# A minibinder for the helical face of a Ner winged helix-turn-helix domain

The binder covered a mostly helical patch on the Ner winged helix-turn-helix DNA-binding domain-containing protein from Candidatus Competibacteraceae. This surface was largely polar, with lysines and arginines set among glutamine, asparagine and tyrosine side chains. All structures and binding outcomes described here were computed by a prediction model, and none was measured.

Target sequence: MTTEPHSKNTNSRALWIKHQLERLGTSYAQIAREEGVSRQAVNKAVYAPYPKMERAIAKRLGLTAREIWPERYP

Starting minibinder, 86 residues: QSLIDRYVNLLVAIVRKELAEIGVDTKTAESIVRGVISAVKSSGATSSDEVIDVAFDYIEKEAPDVFSDDDFDEMFQRFIEEVLNQ

The starting binder met the target through helices 3 and 4. On helix 3, Asp49 and Asp53 formed salt bridges with target Lys44, while Asp53, Phe56 and Asp57 gathered around target Gln40. On helix 4, Asp69, Asp70 and Asp73 faced the charges of target Arg39 and Lys18. Binder Phe72 lay against target Arg39, and binder Phe76 sat among target Gln40, Asn43, Lys44 and Tyr47. Further along, binder Gln77 and Ile80 also met that tyrosine.

Each variant was built on, and compared with, the best design so far, called the working design. Mutations always refer to the binder.

## The ends of helix 4

Per the prediction, Asp70Ser appeared to compromise binding. Binder Asp70 had formed a salt bridge with target Lys18 while sitting near the like charge of target Glu22. The short, neutral serine only grazed the lysine, which suggested that the salt bridge had been worth more than any relief from repulsion. The starting sequence remained the working design.

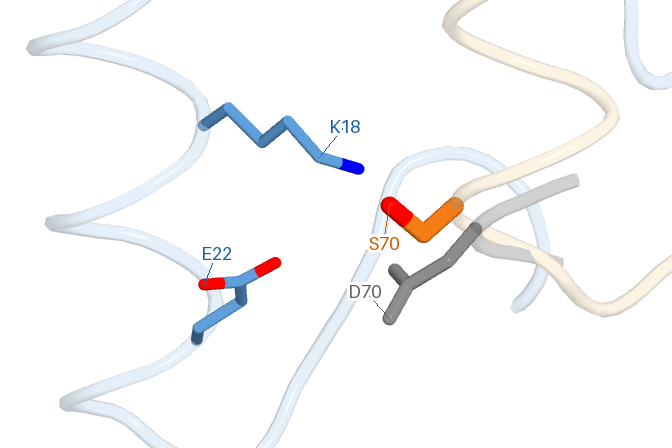
Asp70Ser beside target Lys18 and Glu22, with the old side chain in gray, the new one in orange and the target's residues in blue. Each close-up shows one of several predicted models, with close polar atoms joined by dashes; some don't hold up in repeat predictions, and the text doesn't count them.

Predicted affinity after Leu84Arg stood above that of the working design. Leucine, near the binder's C-terminus, had made no consistent contact, whereas arginine hydrogen-bonded to the backbone of target Tyr47. Its length and hydrogen-bond donors probably let it extend the interface, although binder Asp53 lost its backbone hydrogen bond with target Gln40. This variant became the working design.

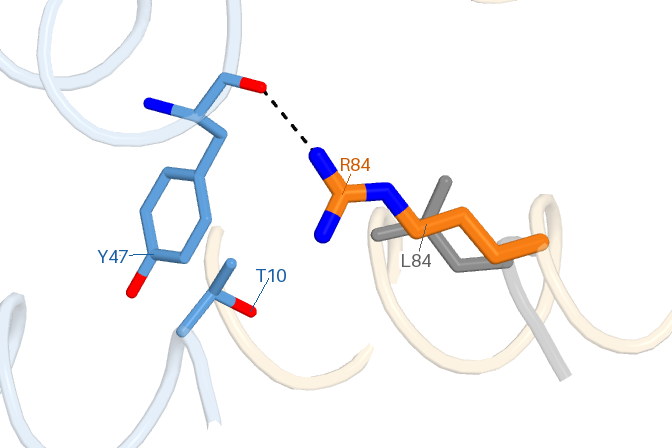
Leu84Arg with target Thr10 and Tyr47.

## Around target Arg39 and Lys18

Under Glu60Lys, the binder's modelled affinity moved sharply downward. In the working design, Glu60 on helix 3 rested against target Arg39 and formed a salt bridge with it. With lysine there, the binder could not be placed reliably on the target. The likely cause was the charge reversal, which would turn an attraction into a repulsion. Glu60 was kept.

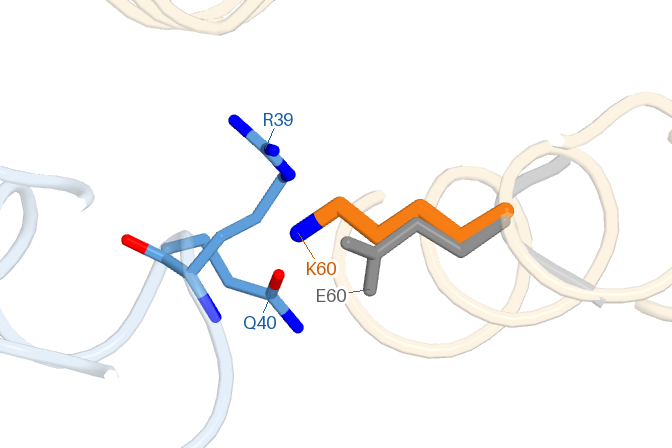
Glu60Lys laid onto the earlier design's pose, with target Arg39 and Gln40.

In the model, Asp69Glu/Phe72Leu appeared to compromise binding severely. Binder Asp69 had touched target Ala29 and paired with the charge of target Arg39, which binder Phe72 also leaned against. The variant had no dependable binding mode and was dropped. A longer acid might have misplaced the charge, and leucine lacks a flat face to lay against arginine, but the two effects could not be separated.

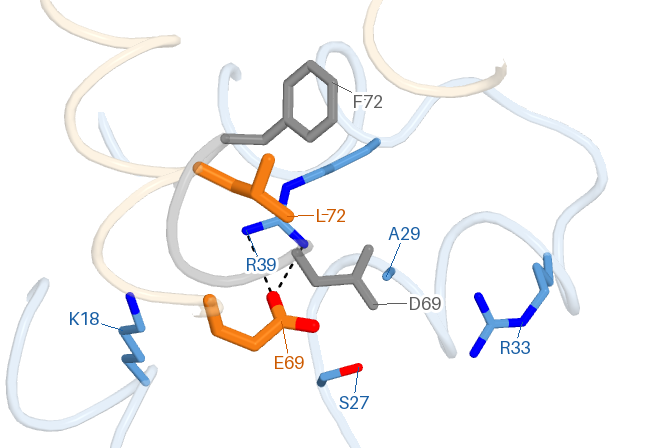
Asp69Glu/Phe72Leu with target Lys18, Ser27, Ala29, Arg33 and Arg39.

Computed affinity after Asp70Ile stood far below that of the working design. Isoleucine could not reproduce the aspartate's salt bridge with target Lys18, and the placement of the binder became uncertain. As with serine, the missing charge was the probable cost, perhaps compounded here by a branched hydrocarbon among charged neighbours. Asp70 stayed.

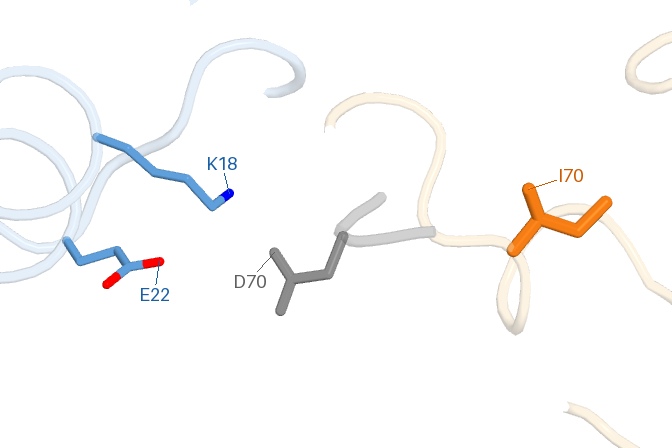
Asp70Ile superimposed on the earlier design's pose, near target Lys18 and Glu22.

Under Glu60Asp/Asp73Gly, predicted affinity fell steeply. The shorter acid at binder position 60 still paired with target Arg39 and also touched target Gln40. Binder Asp73 had formed a salt bridge with target Lys18, lain against target Tyr28 and hydrogen-bonded to target Asn43, while glycine only brushed target Asn43 and Tyr47. The binder shifted, losing the hydrogen bonds from its Asp53 and Asp57 to target Gln40 and the salt bridge from its Asp70 to target Lys18. Glycine, which also tends to destabilize helices, seemed the likelier cause, though it was not tested alone. Neither mutation was kept.

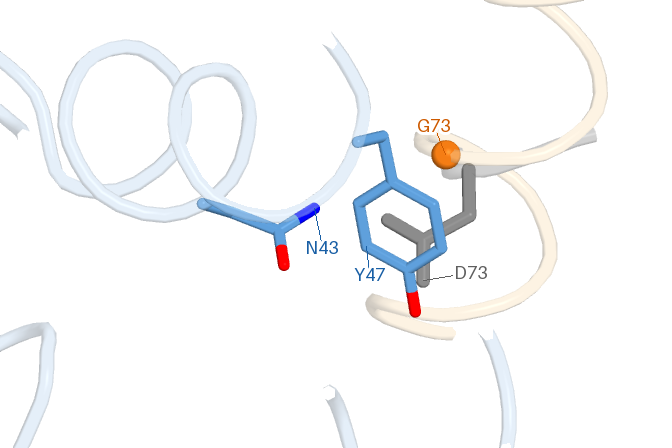
Asp73Gly with target Asn43 and Tyr47, the old binder laid onto the new pose.

## Along target Asn43, Lys44 and Tyr47

According to the prediction, Gln77Ala/Ile80Val appeared to boost binding. Both original side chains had rested on target Tyr47. Valine maintained that contact, while alanine hardly reached the ring. No new interaction accounted for the gain. Alanine's preference for helices may have helped, but neither mutation could be credited individually. Both joined Leu84Arg in the working design.

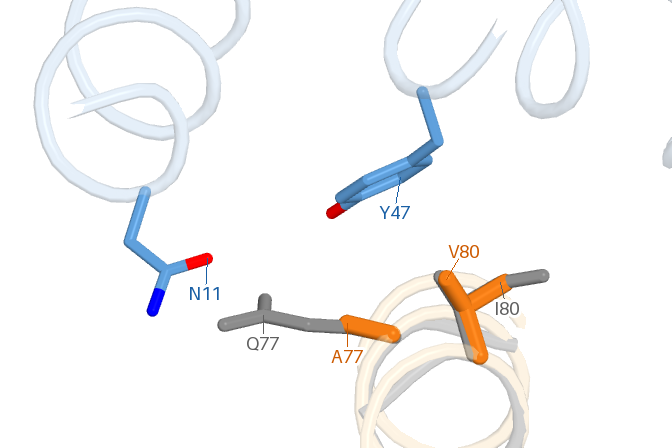
Gln77Ala/Ile80Val with target Asn11 and Tyr47.

Modelled affinity after Ile52Ala/Asp73Glu stood far below that of the working design. Binder Ile52 had made only glancing contact with target Gln40, whereas binder Asp73 had engaged target Lys18, Tyr28 and Asn43. No trustworthy complex emerged, and the pair was discarded. Glutamate preserved the charge but may have been too long for the site, or trimming the isoleucine may have loosened the binder's own packing.

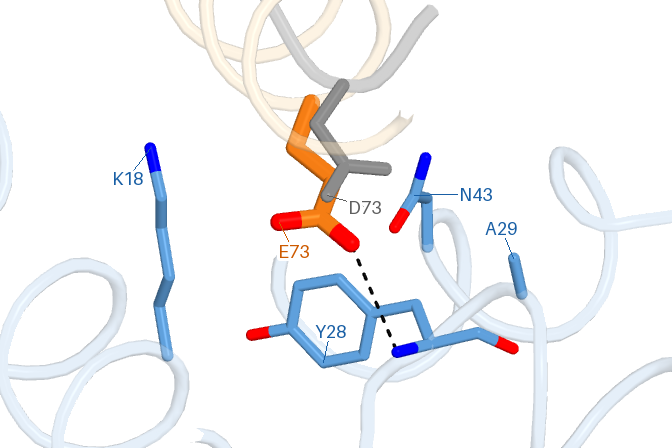
Asp73Glu with target Lys18, Tyr28, Ala29 and Asn43.

Under Asp53Glu/Arg84Gln, the binder's computed affinity moved a long way down. Binder Asp53 had made a hydrogen bond to target Gln40 and a salt bridge with target Lys44, but glutamate merely lay against the glutamine. At binder position 84, glutamine lost the arginine's bond to the backbone of target Tyr47 and found no lasting partner. Either loss could have contributed, and both earlier residues were retained.

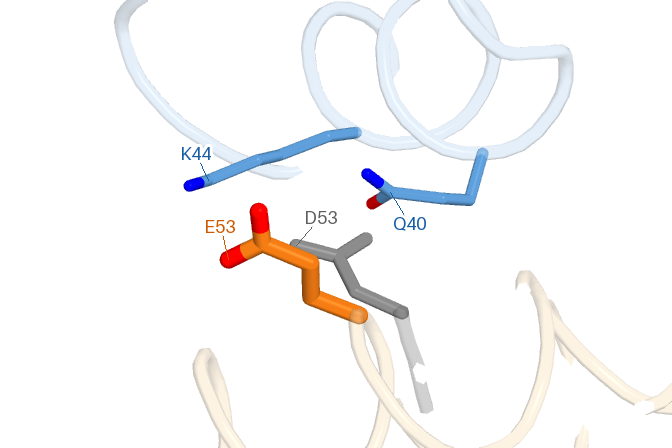
Asp53Glu with target Gln40 and Lys44.

## The centre of the interface at target Arg39 and Gln40

Per the model, Glu60Asp/Phe72Tyr appeared to weaken binding. Binder Asp60 kept the salt bridge with target Arg39 but lacked the glutamate's close packing. Tyrosine stayed against that arginine, reached target Gln40 and hydrogen-bonded to its backbone. Elsewhere, binder Asp73 settled against target Lys18 and binder Arg84 gained a hydrogen bond to target Thr10, while binder Asp57 lost its bond to target Gln40. The new contacts apparently did not repay the losses, and the variant was set aside.

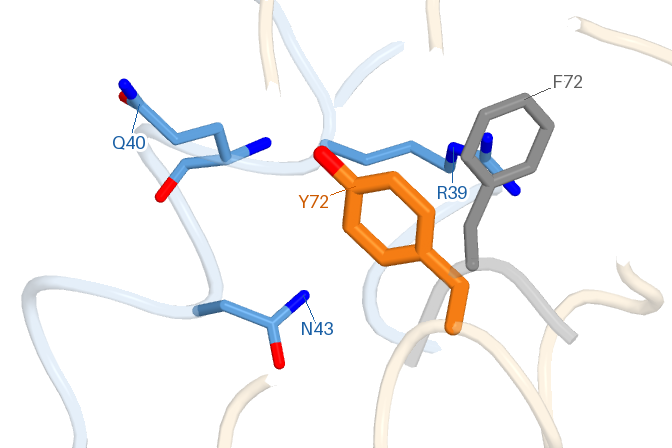
Phe72Tyr with target Arg39, Gln40 and Asn43.

Predicted affinity after Phe72Gln stood far beneath that of the working design. Like phenylalanine, glutamine lay against target Arg39, and it added a hydrogen bond. However, binder Glu60 no longer packed against that arginine, and binder Asp53 lost its hydrogen bond to target Gln40. This single mutation suggested that the aromatic ring helped organize neighbouring contacts in a way a flexible polar chain could not. Phe72 was kept.

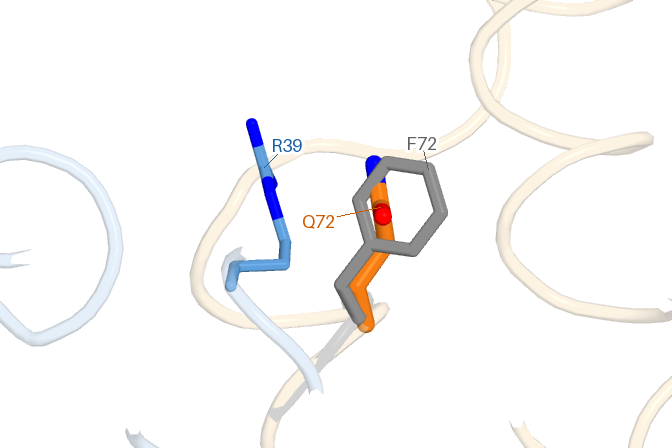
Phe72Gln beside target Arg39.

Under Phe72Met/Phe76Ile, modelled affinity dropped heavily. Methionine preserved the contact with target Arg39. Binder Phe76 had spanned target Gln40, Asn43, Lys44 and Tyr47, whereas isoleucine met target Arg39, Gln40 and Asn43 and left the lysine and tyrosine. Binder Asp53 regained a backbone hydrogen bond with target Gln40 and binder Ala77 closed on target Tyr47, but binder Glu60 and Asp69 lost their packing against target Arg39 and Ala29, respectively. The aliphatic pair probably fitted this surface less well than the rings, and it was not adopted.

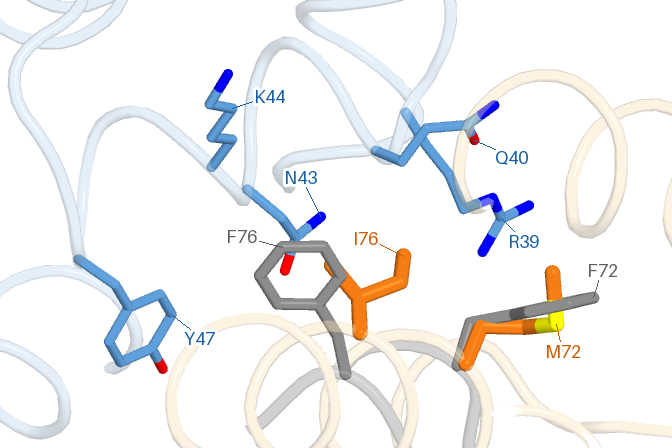
Phe72Met/Phe76Ile with target Arg39, Gln40, Asn43, Lys44 and Tyr47.

In the prediction, Glu60Lys, now made on the design carrying Ala77 and Val80, appeared to compromise binding severely. As before, it removed the glutamate that had lain against target Arg39 and paired with its charge, and no reliable arrangement of the complex was found. The same result in both backgrounds supported the inference of charge repulsion. The working design was unchanged.

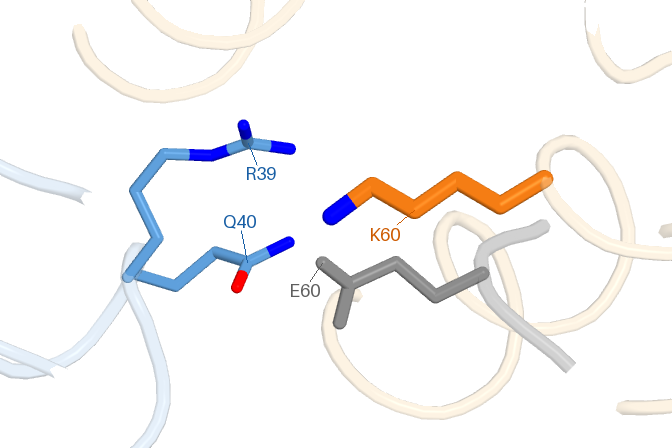
Glu60Lys with target Arg39 and Gln40.

Computed affinity after Phe56Tyr/Phe72Ile stood much lower than that of the working design. Binder Phe56 had rested on target Gln40 and binder Phe72 on target Arg39, but the variant's position was too uncertain to assign new contacts. Losing the ring at position 72 was a plausible cause, given Phe72Gln, although the added hydroxyl at position 56 could also have mattered. Both phenylalanines stayed.

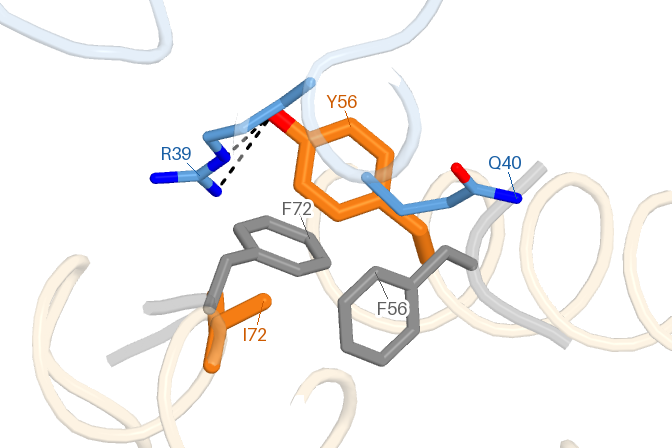
Phe56Tyr/Phe72Ile with target Arg39 and Gln40.

## The rim near target Asn11

Under Glu81Pro, the binder's predicted affinity moved sharply downward. Glutamate and proline each only skimmed target Asn11, and binder Phe72 gained contact with target Gln40, so the contacts did not explain the result. Proline lacks the backbone amide hydrogen used in helical bonding and may have destabilized helix 4, which carried much of the interface. The mutation was dropped.

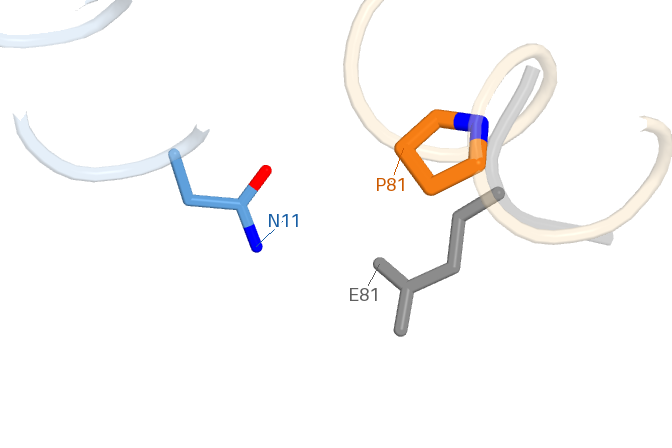
Glu81Pro near target Asn11.

## Helix 3 opposite target Gln40

Per the model, Asp57Asn appeared to be roughly neutral for binding. Aspartate and asparagine both hydrogen-bonded to target Gln40. Because that partner is uncharged, an amide of similar size could presumably serve as well as the acid. With no clear gain, the working design kept Asp57.

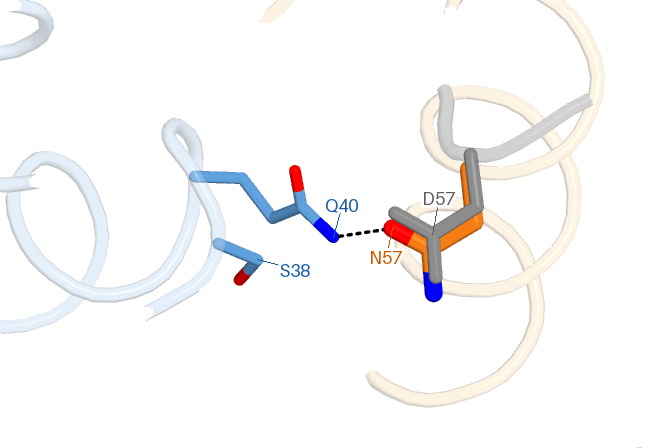
Asp57Asn with target Ser38 and Gln40.

Predicted affinity after Asp53Asn/Phe72Glu stood far below that of the working design. Binder Asp53 had bonded to target Gln40 and Lys44, and binder Phe72 had lain against target Arg39. The variant gave no convincing bound structure. Asparagine could not form the salt bridge to the lysine, and glutamate, though opposite in charge to the arginine, replaced a ring with another acid in an already acidic patch. Either mutation might have been responsible, and neither was carried forward.

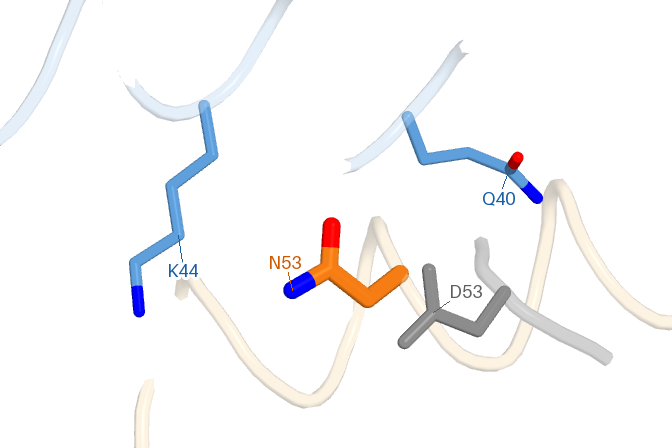
Asp53Asn with target Gln40 and Lys44.

## The interface as a whole

The best design overall was Gln77Ala/Ile80Val/Leu84Arg. Its predicted binding was far better than that of the starting design, and its interface was modelled with confidence.

Final sequence: QSLIDRYVNLLVAIVRKELAEIGVDTKTAESIVRGVISAVKSSGATSSDEVIDVAFDYIEKEAPDVFSDDDFDEMFARFVEEVRNQ

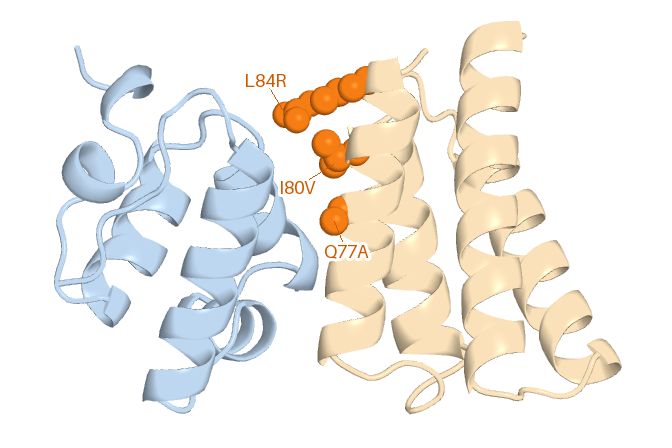
The whole final complex, with the target in pale blue, the binder in pale orange and the side chains that differ from the start as orange spheres.

The predictions favored a binder with an aromatic centre bordered by acids. In the centre, binder Phe56 covered target Gln40, Phe72 met target Arg39, and Phe76 stretched from target Gln40 to Tyr47. Around them, binder Glu60 and Asp69 paired with target Arg39, Asp70 and Asp73 with target Lys18, and Asp53 with target Lys44. Single mutations supported the acids at positions 60 and 70 and the ring at 72, while the evidence for the others came from contacts and paired mutations.

Elsewhere, the predictions accepted either an acid or an amide at binder position 57. Near target Tyr47 they favored alanine and valine together at 77 and 80, and an arginine at 84 that could reach the target's backbone. They disfavored lysine at 60, uncharged replacements at 70, loss of the central rings and proline within helix 4. Variants that lengthened or shortened an interface acid also fared worse, though always alongside another mutation, so the predictions favored preserving each acid's reach as well as its charge.